User: My target is the plasmid replication, integration and excision activator from Actinomycetes: MAIKGAIPVRFEDVFPHGAYAVNVTPVLDFERSKGGAQVQARDRVTNDPVWAVEVYDADSEVRHQDRSVKVKIAAAQQPVLPDAMPGLPFRPIEFERMTVRPYVTDKGRLAYSYSARGVKTPGGKPAPAAASAKGQG

My starting design is a 67-residue minibinder: GISKKEAKFWFELFAEIAKNNKEYKKEDVEKYEKLIKRYSEEEIVEKLSKGKNREEAFKLLAKLLNQ

Co-folded model of the target and the binder:
Amino acid sequence: MAIKGAIPVRFEDVFPHGAYAVNVTPVLDFERSKGGAQVQARDRVTNDPVWAVEVYDADSEVRHQDRSVKVKIAAAQQPVLPDAMPGLPFRPIEFERMTVRPYVTDKGRLAYSYSARGVKTPGGKPAPAAASAKGQG
Amino acid sequence: GISKKEAKFWFELFAEIAKNNKEYKKEDVEKYEKLIKRYSEEEIVEKLSKGKNREEAFKLLAKLLNQ
């Protein structure tokens, strides 16, 4: 089938050097959040609230402005980040069933929107609670 | 060891996480502040670059932060 909308991608192709989690924030619905209300966006299919997991790309060759990447996850509860490494605040993370949606910014530049169905600890168990994508086998 | 460019990258990443991440504890900020009071950035990068790979560089950084 020809590619339409969100394109499935492998985690290792997006983050060949790994990723480290920084923060999880709700994605706001800009139209419904006008006038000062903070209304969280919802997934059009599942109606789950949408979260942004902010990570740093562990590729030392990326430009400083490109180090931070947001990965959107629709989940009933805020995704739980993997544990920090011993003695360090670094939280190694992987994403399950990633997709990318290319788009053109207001300034005419190509950009990429990343999404996933869940998070997990690299080489380990999926993160607990609602962070796992629904229907993951 | 790892290059000084890569060692600097990991130190900068720690610094960004410690200063700007709401998910991390006040104690990480304190560890960062103690580290940069004790050593210059050049000294820290030199120490980390003695690690032969990322994992060893992380162990070296953890030792520095928890002295």

Where do they meet?

Model: Every structure and binding outcome here is predicted rather than measured. Binder helix 1 lies across the target's Tyr20, Tyr56, Ala58 and Phe90, with salt bridges to its Glu61 and Arg67. Binder helix 4 covers the target loop from Met85 to Phe90 and also reaches Tyr20.

User: Does F58Y leave binding better or worse than in the starting design?

Model: Far worse, by prediction. Binder Phe58, in helix 4, nestles against the target's Tyr20, Met85, Leu88 and Phe90. The tyrosine variant has no reliable docking position, so its contacts are unknown, but this greasy pocket may lack room for a hydroxyl.

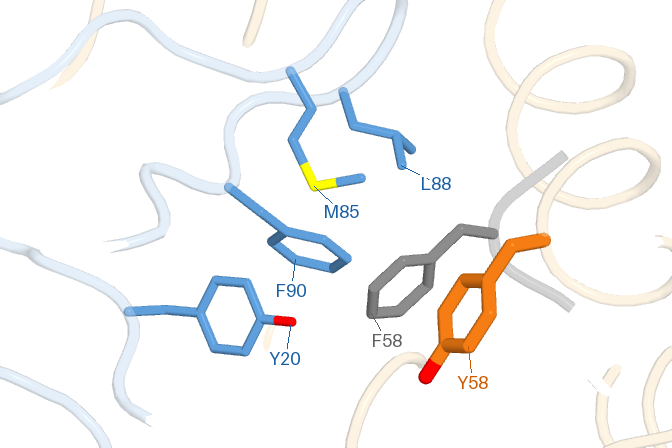
F58Y is overlaid on the earlier pose, with the old side chain gray, the new one orange, and target Tyr20, Met85, Leu88 and Phe90 blue. Here and below, any dashes link polar atoms that lie close in one sampled model; only those that persist from model to model count as bonds in the text.

User: Is a variant with F9R and L61Y worth synthesizing for tighter binding?

Model: No, it is predicted to bind worse. In helix 1, Phe9 rests on target Ala58, Ser60 and Arg67. Arg9 instead hydrogen-bonds to the Ser60 backbone and pairs with target Glu61, while binder Lys5 and Glu12 lose their salt bridges. In helix 4, Tyr61 keeps leucine's contacts with target Leu88 and Phe90. Neither edit can be blamed alone.

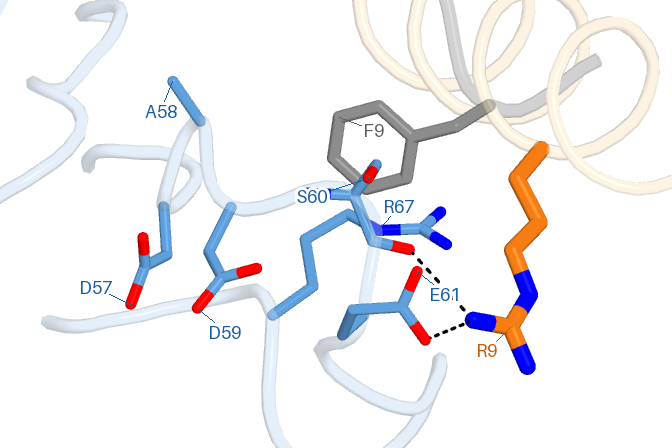
F9R is shown with target Ala58, Ser60, Glu61 and Arg67.

User: Does I17R damage the interface?

Model: Yes, predicted binding suffers. Ile17, in helix 1, sits among the target's Val22, Tyr56, Pro89 and Phe90. Arginine trades that packing for a hydrogen bond to the Val22 backbone, probably a poor exchange on such a nonpolar patch.

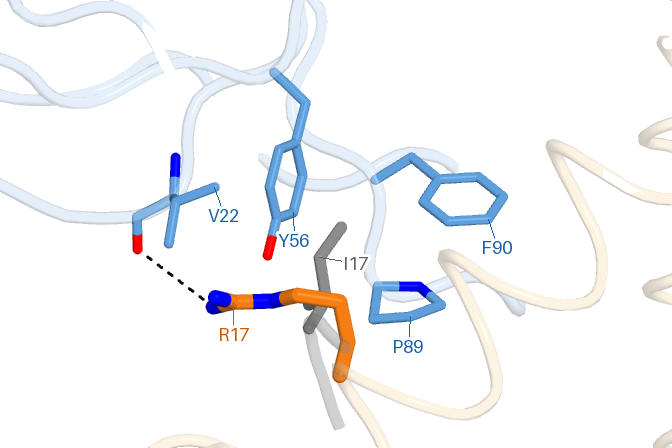
I17R is shown with target Val22, Tyr56, Pro89 and Phe90.

User: Following R54K, how does the binder compare with the best design so far?

Model: It is expected to bind worse. Arg54, in helix 4, hydrogen-bonds to target Tyr20 and the backbone of His17 and Ala58. Lysine only grazes Tyr20, suggesting that a single amine cannot replace arginine's broad, multi-donor tip.

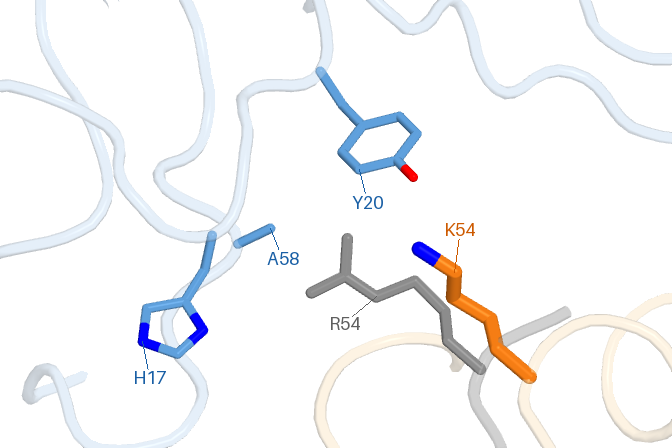
R54K is shown with target His17, Tyr20 and Ala58.

User: How does W10Y with E16M stack up?

Model: Roughly level in predicted binding, so neither edit is kept. Both are in helix 1. Trp10 contacts target Tyr20, Ala58 and Phe90, whereas Tyr10 merely brushes Phe90. Met16 leans on target Tyr56 as glutamate does. The tryptophan's contacts may be dispensable, though the second edit could mask a loss.

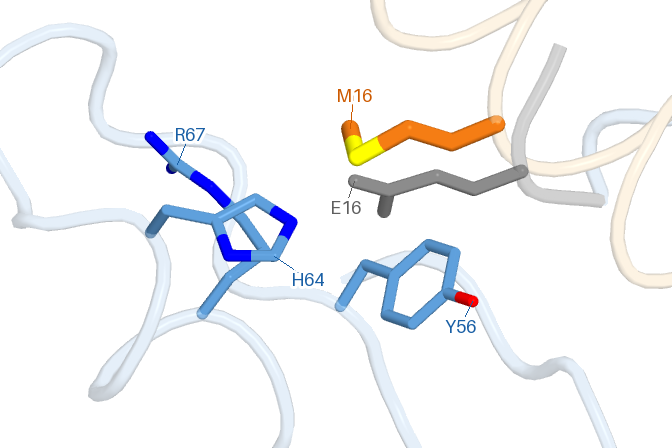
E16M is shown with target Tyr56, His64 and Arg67.

User: Briefly, how do E6M and D28E together change binding?

Model: They erode modelled binding. Position 6, in helix 1, still touches target Ser60, and position 28, in helix 2, still hardly reaches target Pro89, so the local contacts don't explain it. Elsewhere, binder Trp10 and Leu13 lose their packing against target Tyr20 and Phe90, respectively, and binder Glu12 loses its salt bridge to target Arg67.

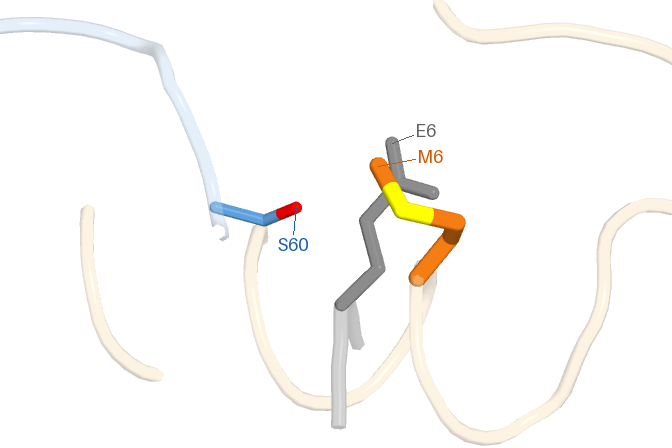
E6M is shown with target Ser60.

User: With F58L, does the binder hold the target better or worse than the best design so far?

Model: Better, by prediction, making this the best design so far. Binder Leu58 keeps the packing against target Met85, Leu88 and Phe90 but gives up Tyr20. A smaller nonpolar side chain seems to fit this pocket more comfortably than either aromatic ring.

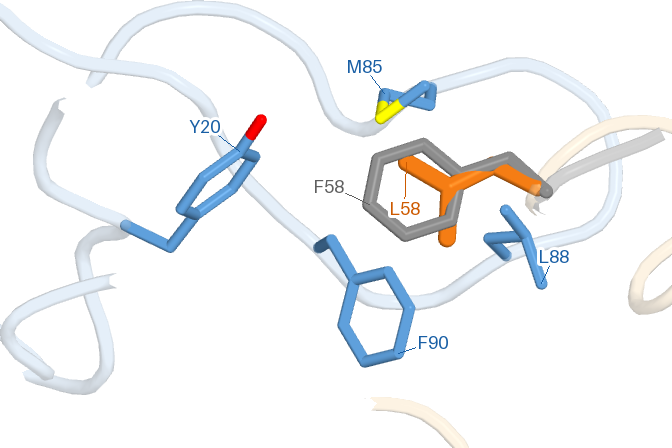
F58L is shown with target Tyr20, Met85, Leu88 and Phe90.

User: Building on that, is L58Y with A62G worth making?

Model: No, it is predicted to bind far worse. Binder Tyr58 hydrogen-bonds to target Tyr20 and still touches Met85, but loses Leu88 and Phe90. Further along helix 4, Ala62 lies against target Gly87 and Leu88, while glycine scarcely reaches Leu88. Lost nonpolar packing is a plausible cause, and either edit may contribute.

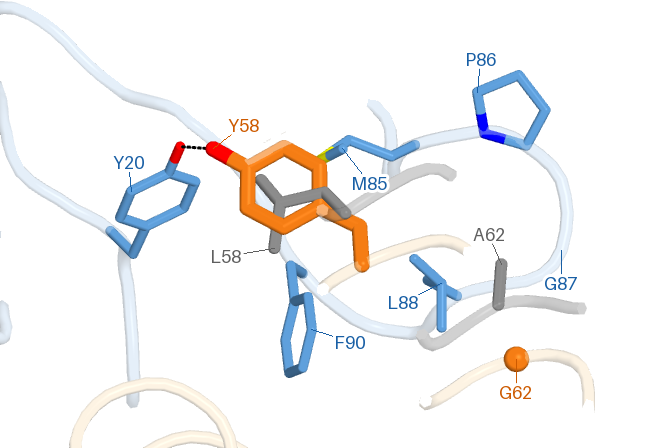
L58Y and A62G are shown with target Tyr20, Met85, Gly87, Leu88 and Phe90.

User: Does R54K harm the interface with Leu58 in place?

Model: Yes, predicted binding suffers badly. Binder Lys54 hydrogen-bonds to target Tyr20 but lacks arginine's bonds to the His17 and Ala58 backbone. Reaching that backbone appears to matter more than holding Tyr20.

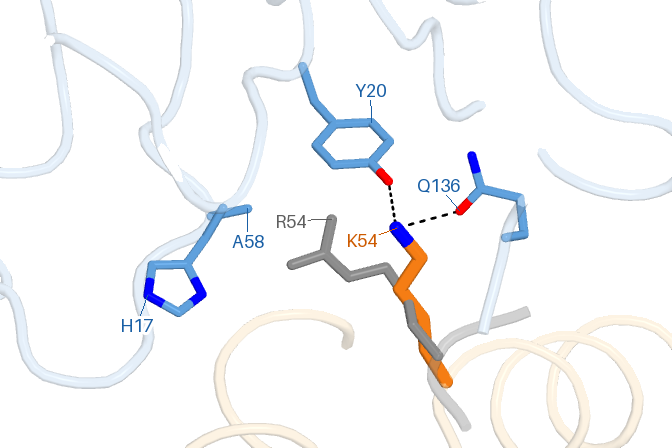
R54K is shown with target His17, Tyr20, Ala58 and Gln136.

User: After E23H, how does the binder compare with the best design so far?

Model: It is expected to bind comparably, and the edit is not kept. In this binder loop, glutamate skims target Asn23 and histidine settles against it, a contact that apparently adds little.

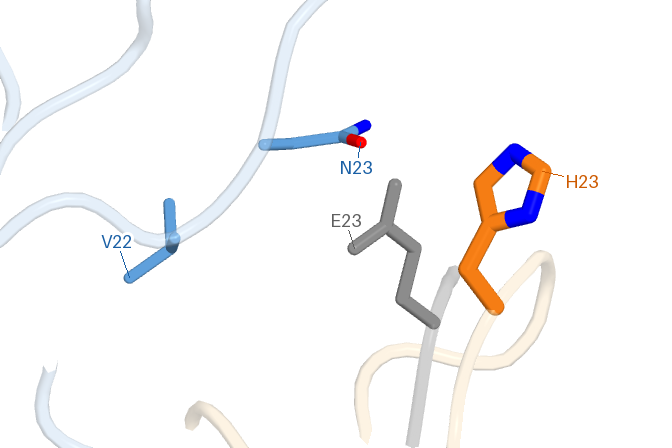
E23H is shown with target Val22 and Asn23.

User: Where does R54H stand against the best design so far?

Model: Behind it in computed binding. Binder His54 makes no lasting target contact, probably being too short to reach arginine's hydrogen-bond partners.

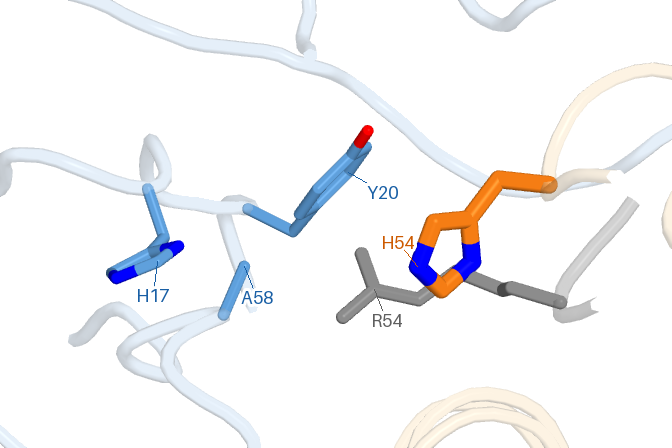
R54H is shown with target His17, Tyr20 and Ala58.

User: What does A62F do?

Model: It weakens predicted binding. Binder Phe62 touches target Gly87 but loses alanine's contact with Leu88. Helix 1 contacts also shift, so the bulky ring may nudge the binder out of place.

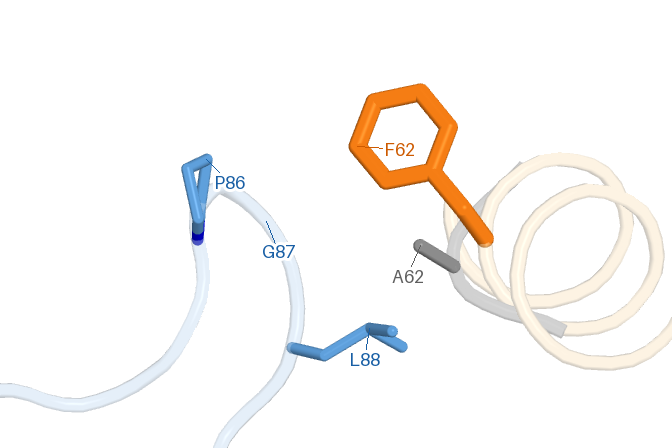
A62F is shown with target Pro86, Gly87 and Leu88.

User: Is binding better or worse with R54E?

Model: Worse, by prediction. Binder Glu54 loses all of arginine's hydrogen bonds and finds no stable partner on the target. A carboxylate cannot donate hydrogen bonds to backbone carbonyls, which likely explains this.

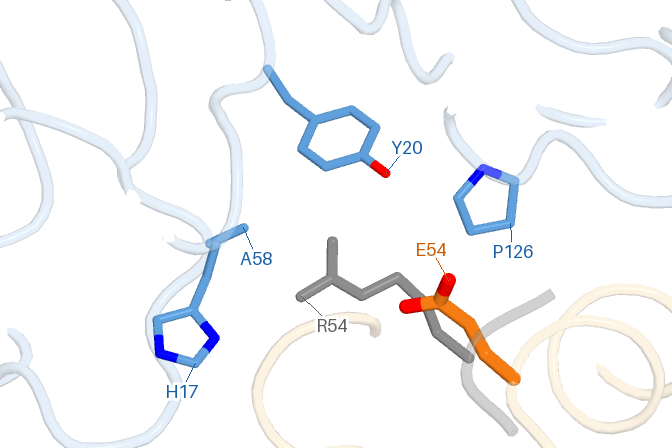
R54E is shown with target His17, Tyr20, Ala58 and Pro126.

User: Would N21V with A62M be worth synthesizing?

Model: No, it is expected to bind worse. Binder loop position 21 has no consistent target contact either way. Met62 keeps alanine's contacts with target Gly87 and Leu88, but binder Asn66 loses its hydrogen bond to the Gly87 backbone. Bulk at 62 may again be unwelcome, though N21V could contribute.

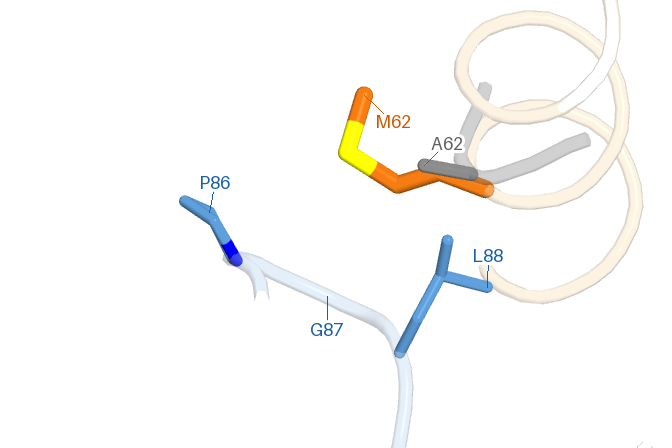
A62M is shown with target Pro86, Gly87 and Leu88.

User: Do F9H and W10S together damage the interface?

Model: Yes, predicted binding suffers severely, and the variant cannot be placed reliably. The original helix 1 rings together cover target residues including Ala58, Ser60 and Phe90. Making both smaller and more polar may remove too much packing.

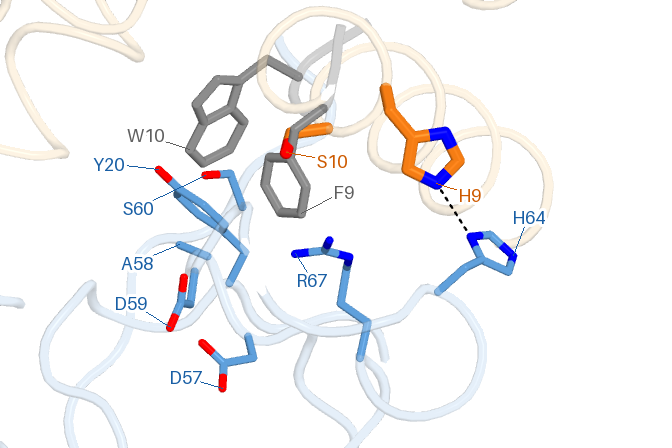
F9H and W10S are shown with target Tyr20, Ala58, Ser60 and Arg67.

User: Following W10I and F14G, how does the binder compare?

Model: It is predicted to bind better and becomes the best design so far. The large helix 1 rings give way to Ile10, which only brushes target Phe90, and Gly14, which hardly meets Pro89 and Phe90. Binder Glu6 gains a hydrogen bond to target Ser60, while binder Phe9 and Leu13 gain packing on target Asp59 and Tyr20, respectively. Losses include binder Glu12's salt bridge and Arg54's bond to target His17. Less bulk may let the helix settle differently, but neither edit earns the credit alone.

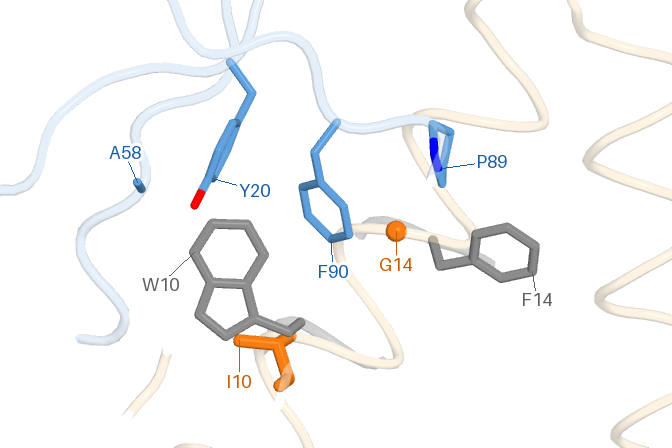
W10I and F14G are shown with target Tyr20, Ala58, Pro89 and Phe90.

User: How does I17L with D28Y stack up against that?

Model: Roughly level in modelled binding, so neither is kept. Binder Leu17 preserves isoleucine's contacts with target Tyr20, Tyr56, Pro89 and Phe90. Where binder Asp28 only grazes Pro89, tyrosine lies against target Gly87, Leu88 and Pro89 and hydrogen-bonds to the backbone of the first two. The contacts don't explain why this brings no gain.

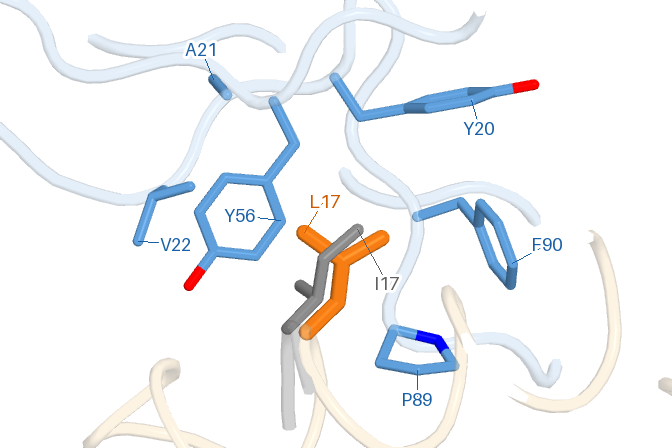
I17L is shown with target Tyr20, Tyr56, Pro89 and Phe90.

User: Which design is best overall?

Model: The one carrying W10I, F14G and F58L. Its interface is confidently modelled, and it is predicted to bind far better than the start: GISKKEAKFIFELGAEIAKNNKEYKKEDVEKYEKLIKRYSEEEIVEKLSKGKNREEALKLLAKLLNQ

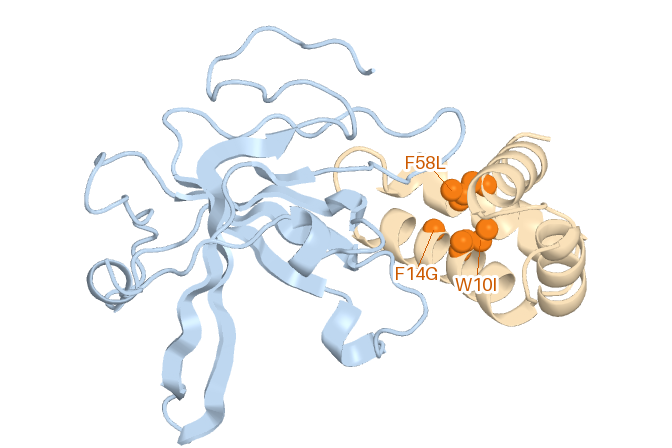
The final complex shows the target in pale blue and the binder in pale orange, with the side chains changed from the start as orange spheres.

User: What does this target want from a binder?

Model: The predictions favor moderately sized nonpolar side chains around the target's Tyr20, Tyr56, Leu88 and Phe90, supplied by binder Leu13, Ile17, Leu58 and Leu61. Leucine also appears acceptable at 17. They favor binder Phe9 against target Ala58 to Ser60, a small Ala62 beside target Leu88, and isoleucine at 10 paired with glycine at 14.

Among polar contacts, they favor binder Arg54 bonding to the target's Ala58 backbone, where lysine, histidine and glutamate all fall short. Binder Lys5, Glu6 and Asn66 add links to target Glu61, Ser60 and Gly87, respectively.

They argue against tyrosine at binder position 58, arginine at 17, bulk at 62, and small polar residues at 9 and 10 together. Extra contacts at the rim, from positions 23 or 28, bring no evident predicted gain.